# Side-chain swaps in a nanobody against an F420 reductase

A lone tryptophan, set in a helix, is the only aromatic residue at this site on a bacterial NADPH-dependent F420 reductase. Here a nanobody against the site is altered a few swaps at a time, and each candidate is compared with the incumbent, the best design so far. All structures and binding effects are computed, not measured.

Target sequence: MQSWLPEARVVKTLNQVGAEIMADTSGFPVPPVQFMASNDDKAKQVVAALLTDLGFDPLDAGDLTKARLLEPFALTWINQALMQGKGRDWAFGAMSRAGQ

Starting nanobody: QVQLQESGGGLVQAGGSLRLSCAASGTLFSILVMGWYRQAPGKERELVAGIARLGDSLYADSVKSRFTISRDNAKNTVYLQMNSLKPEDTAVYYCAAIDRFDLDIKYWGQGTQVTVSS

Here is the predicted structure of the unmutated complex.
């Protein structure tokens, strides 16, 4: 995130899947989740379109005060992948209840 | 573009304590988690403890309650306080940094030997 130079629009996203999934999102039954936090709604719309094109499910987490929730979310992935033996080839998916 | 320098290893008797330090320099904004791996002879490296920029930490079950990771943001330094050391804690301890964008371990220190004698 080298976008901190003057007038930078800040969107906190990424850090929610490992490098392998960042490179290739194919093969998942639902798109992997990517939360976005930003004070700039137009910037979030642009980022959401890019994430969708890459094969992610972009979720709006709200303003930048929510960015602090995304660090422990990343630690949850790291714990499962690196300490609990799940490995790196998985991602969180968001599933809504349907009339099943 | 991140350099990691460990210090504080050595020889200690079982039940003793050591404190490891890892100073980070370079492009620090890319780091999400700093932590410690260890590699005992004949074994794979294992993640022992990690700490995020906001202070949330993770520990392997084998070291929980005996080891404490902490950070000094002003010095860009992470510490591992190792108490109640056991011979099975003998290993080379590596400082490591996990990249915030892809959660890959991009940077390693050179390692510091910890030897716990019985």
């Amino acid at each position: 995130m080298q976008s901190w130079l003057p007038e930078a629009r800040v969107v906190k996203t990424l850090n929610q899947v490992g490098a392998e999934i960042m490179a290739d999102t194919s093969g998942f039954p639902v798109p992997p989740v990517q939360f976005m936090a930003s004070n700039d709604d137009k910037a979030k719309q642009v980022v959401a379109a890019l994430l969708t094109d890459l094969g992610f499910d972009p979720l709006d987490a709200g303003d930048l005060t929510k960015a602090r929730l995304l660090e422990p979310f990343a630690l949850t992935w790291i714990n499962q992948a690196l300490m609990q033996g799940k490995g790196r080839d998985w991602a969180f998916g968001a599933m809504s209840r349907a009339g099943q | 573009q991140v350099q990691l320098q460990e210090s504080g290893g050595g020889l200690v008797q079982a039940g003793g304590s050591l404190r490891l330090s890892c100073a980070a320099s370079g492009t620090l904004f890319s780091i999400l988690v700093m932590g410690w791996y260890r590699q005992a002879p004949g074994k794979e490296r294992e993640l022992v403890a990690g700490i995020a920029r906001l202070g949330d930490s993770l520990y392997a079950d084998s070291v929980k309650s005996r080891f404490t990771i902490s950070r000094d943001n002003a010095k860009n330094t992470v510490y591992l306080q190792m108490n109640s050391l056991k011979p099975e804690d003998t290993a080379v301890y590596y400082c490591a940094a996990i990249d915030r964008f892809d959660l890959d371990i991009k940077y390693w220190g050179q390692g510091t030997q910890v030897t716990v004698s019985s």

Numbering is sequential along each chain. Initially, the nanobody's CDR2 loop lies against target E71, L75, N79 and M83, while L103 of CDR3 touches the target's tryptophan, W77.

## L58I+D102T

This pair leaves predicted binding essentially unchanged, so the starting design stays. I58 in CDR2 covers target L75, N79 and M83 as leucine does. T102 in CDR3 keeps the hydrogen bonds to target A19 and R88, which use its backbone and so plausibly tolerate the swap.

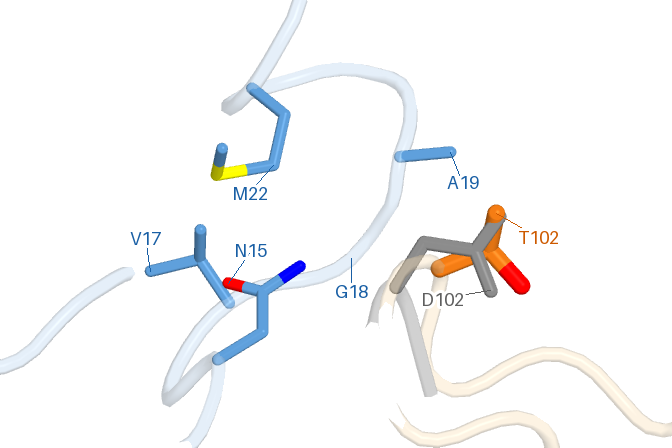
D102T near target A19 and M22, with the old side chain gray, the new one orange and target residues blue. Throughout, dashed lines are the polar contacts of just the one model drawn; the text follows the consensus of the predictions, so the two can differ.

## L58I+R100E+D102T

Adding R100E to the same pair is predicted to strengthen binding, and all three swaps are carried forward. In CDR3, R100 pairs with target E71 but sits beside the positive target K12. E100 forms a salt bridge with K12, while binder R53 takes over E71. Since the pair alone is neutral, the gain points to R100E, probably through turning repulsion into attraction.

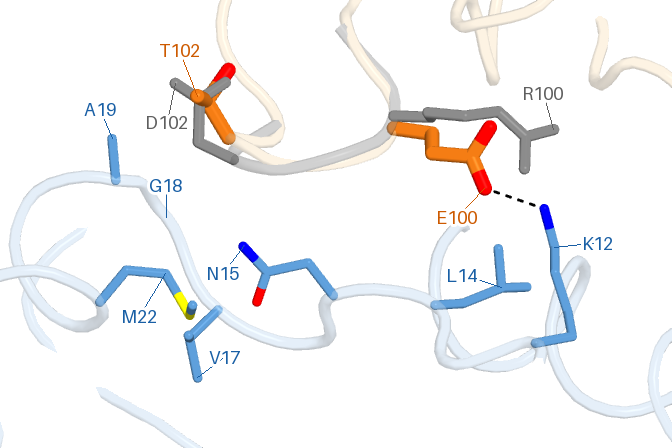
R100E and D102T with target K12, N15 and A19.

## F101Y+L103H+I105V

These CDR3 swaps give a far better predicted binder, which becomes the incumbent. Where F101 only grazes target M22, Y101 hydrogen-bonds to target K12 and rests against L14 and N15. H103 keeps leucine's contact with target W77 and adds a hydrogen bond to the N15 backbone. V105 has no stable partner. Rings bearing polar groups seem to suit this target loop, though no swap is tested alone.

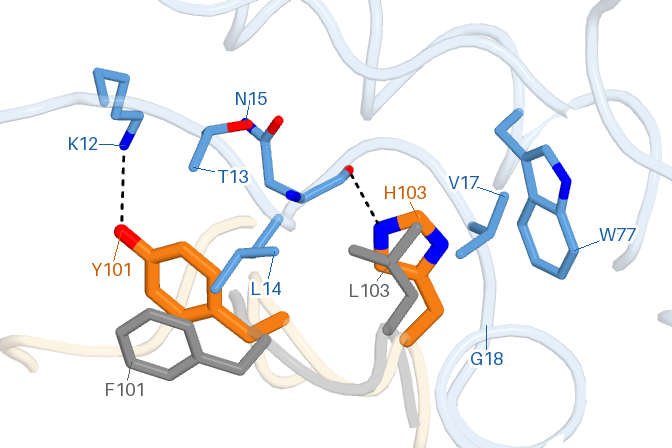
F101Y and L103H with target K12, L14, N15 and W77.

## V33L+E100H+T102V

The combination is predicted to destabilize the complex greatly. H100 gives up the salt bridge to target K12, and V102 loses the backbone hydrogen bond to target R88. New nonpolar contacts, from L33 in CDR1 to target L75 and from V102 to target M22, apparently cannot compensate.

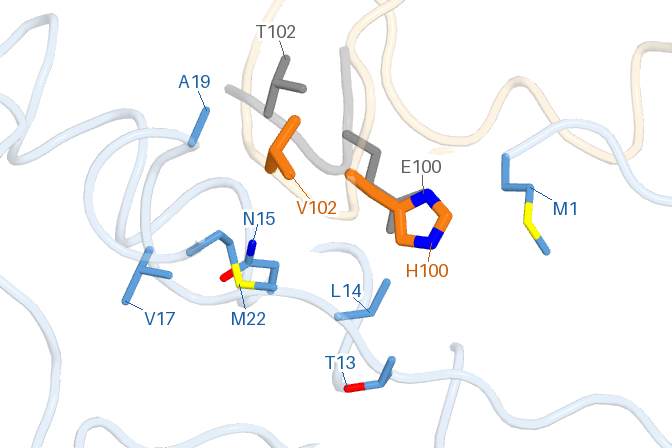
E100H and T102V with target L14, N15, A19 and M22.

## R53E+H103V

This candidate is a poorer predicted binder than the incumbent. E53 in CDR2 moves its salt bridge from target E71 to K12, and the nanobody shifts. V103 still reaches target W77 and I78, but its side chain cannot hydrogen-bond to N15. Either swap could be responsible.

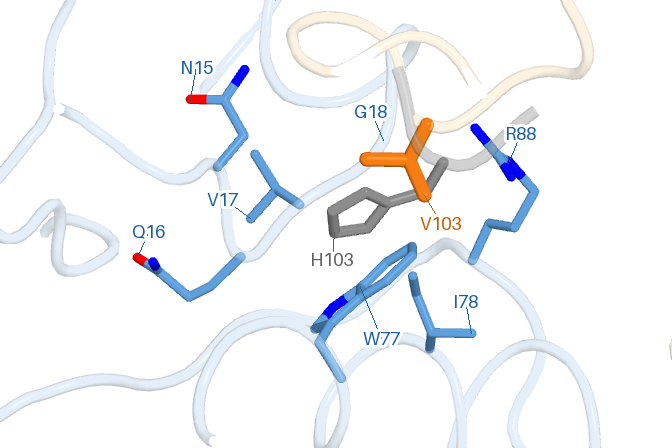
H103V with target N15, W77 and I78.

## R53K+I58T

Together these CDR2 swaps are predicted to weaken binding. K53 preserves the salt bridge with target E71. The smaller, polar T58 gains a hydrogen bond to target N79, but both it and binder A52 lose target L75, suggesting that covering this leucine matters more.

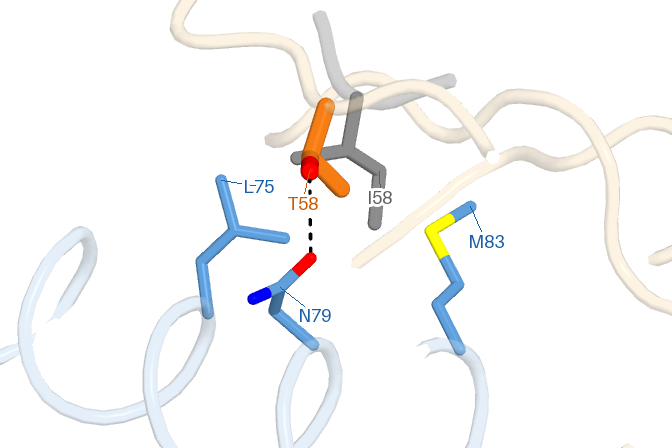
I58T with target L75, N79 and M83.

## G50S+I98F+E100I

A much poorer predicted binder results. S50 in CDR2 stays marginal to the interface, and F98 in CDR3 gains contact with target L82. I100 bonds to target N15 through its backbone but has no charge to offer K12, a likely cost.

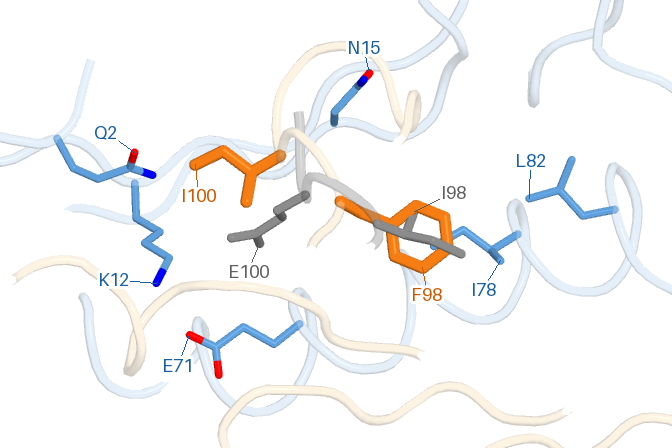
I98F and E100I with target K12, N15, I78 and L82.

## V33I+R53K+Y59N

These swaps are predicted to weaken binding sharply. I33 reaches target L75, K53 still pairs with target E71, and N59 in CDR2, like tyrosine, only brushes target M83. Those contacts do not explain the loss, although binder L32 and L54 both lose their hold on target E71.

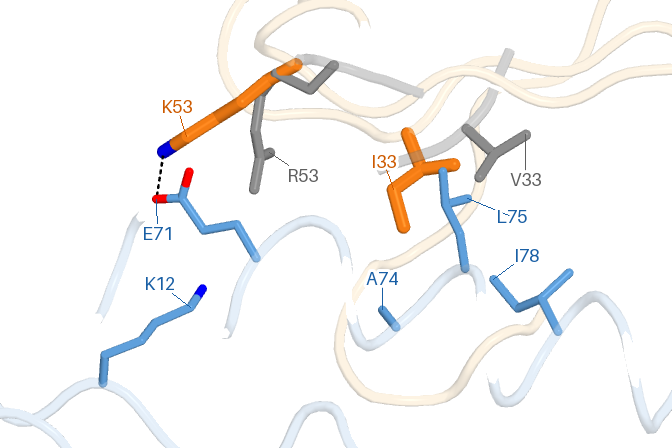
V33I and R53K with target K12, E71 and L75.

## I58L+E100L+D104Q

The trio is predicted to destabilize the complex substantially. Two CDR3 salt bridges disappear, from E100 to target K12 and from D104 to target R88, along with the hydrogen bond from binder Y101 to K12. L58 loses target N79, but leucine and isoleucine perform similarly in the first candidate, so the missing charges are the likelier cause.

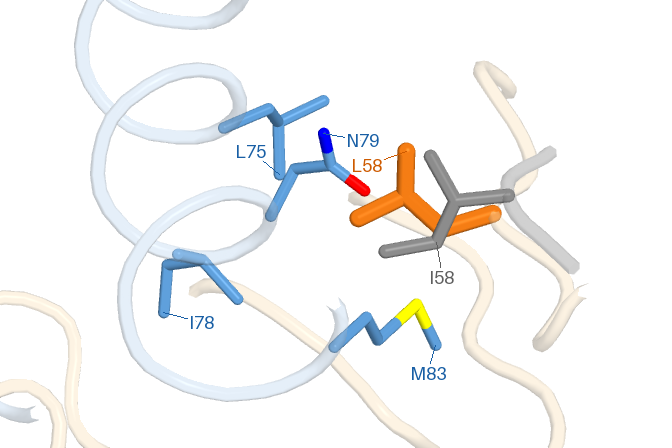
I58L with target L75, N79 and M83.

## L32I+R53N+Y101K

This is a far poorer predicted binder. I32 in CDR1 trades target A74 for I78, and neutral N53 cannot form the salt bridge with target E71. K101 hydrogen-bonds to the target T13 backbone but forfeits tyrosine's contacts with K12, L14 and N15. The separate costs are unresolved.

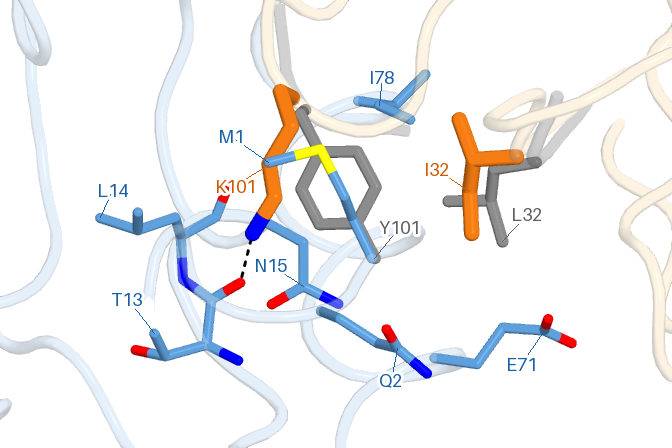
L32I and Y101K with target T13, L14, N15, E71 and I78.

## R53T+L54A+I58K

Changing these three CDR2 residues is predicted to weaken binding severely. The nanobody cannot be placed reliably, so its new contacts are unknown. Plausibly it suffers from removing the charge that pairs with target E71, shortening L54, or bringing lysine to the nonpolar target L75 and M83.

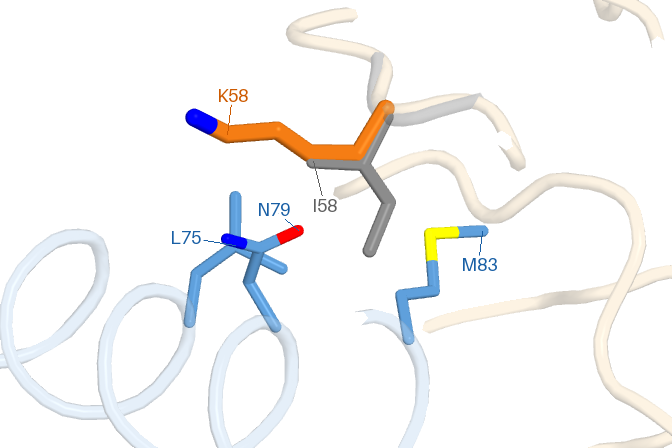
I58K laid onto the incumbent's pose, beside target L75, N79 and M83.

## L32K+R53K+T102W

The candidate is a much poorer predicted binder. K32 pairs with target E71 but approaches the like charge of K12, while K53 makes no lasting contact. W102 keeps its backbone bonds and adds target M22. Binder Y101 loses its hydrogen bond to target K12, so a disturbed polar network may be responsible.

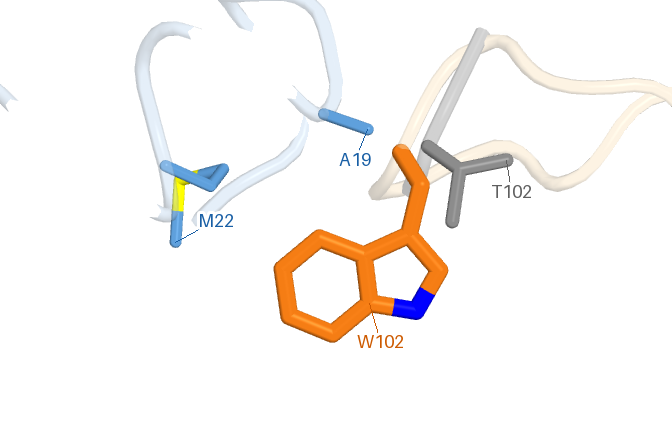
T102W with target A19 and M22.

## F29D+L54D

Two aspartates are predicted to stabilize the complex, and both enter the incumbent. Position 29 in CDR1 has no persistent contact before or after. L54 lies against target R68 and E71, whereas D54 merely skims P72. Binder R53 gains packing against target E71, but the contacts offer no clear explanation.

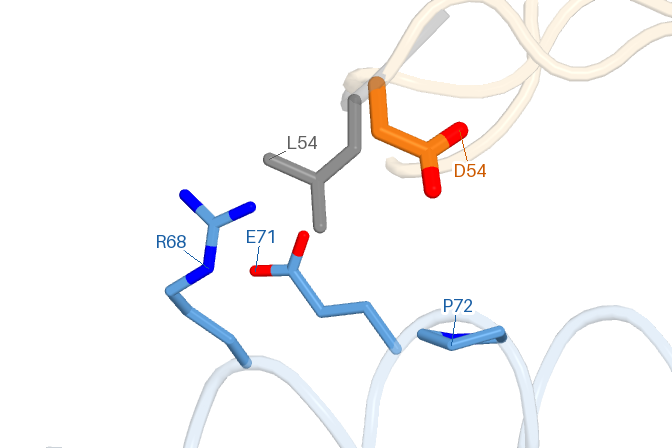
L54D with target R68, E71 and P72.

## E100R+H103Y

Against the new incumbent, this pair is predicted to weaken binding greatly. Y103 touches more of the target, including A74. However, R100 puts positive charge back beside target K12, and both the Y101 hydrogen bond to K12 and the R53 salt bridge to target E71 vanish, probably outweighing any gain.

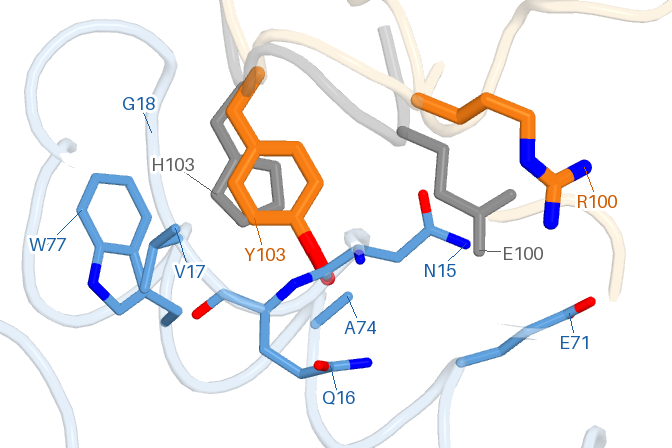
E100R and H103Y with target N15, E71, A74 and W77.

## E100R+T102D+H103Y

With T102D included, the result is again a far poorer predicted binder than the incumbent. R100 scarcely reaches target K12 and N15, and D102 loses the backbone hydrogen bond to target A19. Y103 gains target A74 but leaves V17 and G18. The grip on the target loop appears looser.

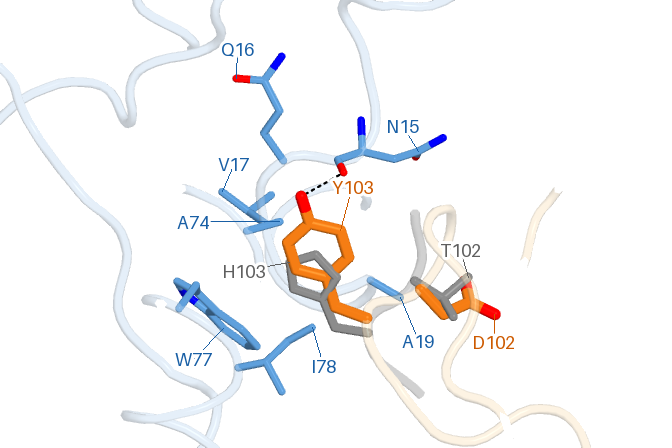
T102D and H103Y with target N15, A19, A74 and W77.

## A52T+H103Y+K106A

These swaps are predicted to destabilize the complex strongly. T52 in CDR2 retains target L75, and position 106 in CDR3 has no steady contact either way. Y103 again gains target A74 and loses V17 and G18. Because E100 is retained, the larger ring comes under suspicion, though the other swaps may contribute.

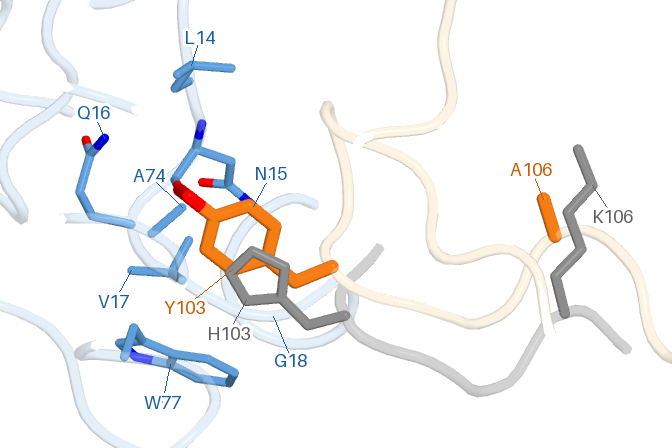
H103Y and K106A with target N15, V17, G18, A74 and W77.

## What the target wants from a binder

The best design overall is the F29D+L54D candidate, a far better predicted binder than the start, with a confidently modelled interface. In full, it carries F29D+L54D+L58I+R100E+F101Y+D102T+L103H+I105V.

Final nanobody: QVQLQESGGGLVQAGGSLRLSCAASGTLDSILVMGWYRQAPGKERELVAGIARDGDSIYADSVKSRFTISRDNAKNTVYLQMNSLKPEDTAVYYCAAIDEYTHDVKYWGQGTQVTVSS

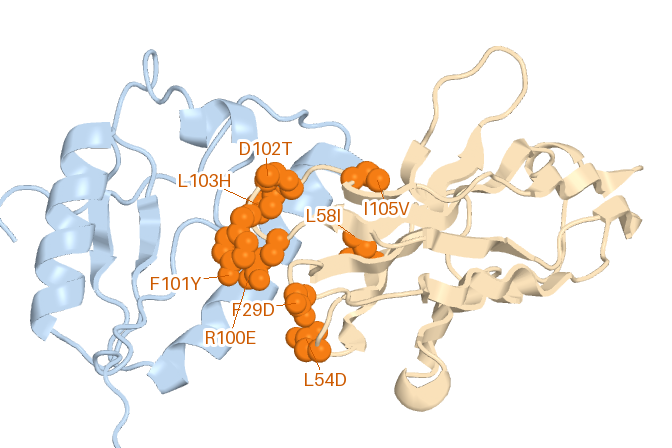
The final complex, with the target pale blue, the binder pale orange and side chains that differ from the start as orange spheres.

The predictions favor a CDR3 that complements the target loop from K12 to G18. Glutamate at binder position 100, facing target K12, has the clearest support. Beside it, the favored design has tyrosine at 101 and histidine at 103, combining packing with hydrogen bonds. Position 102 holds target A19 and R88 through its backbone, and aspartate at 104 also pairs with R88.

Along the helical part of the site, the predictions favor arginine at binder position 53 for target E71, leucine at 32 for target E71 and A74, and a branched nonpolar residue at 58 for target L75 and M83.

They disfavor candidates that remove the negative charge at 100, replace R53, Y101 or H103, or make position 58 polar. Since these swaps all come in combinations, each individual warning remains an inference.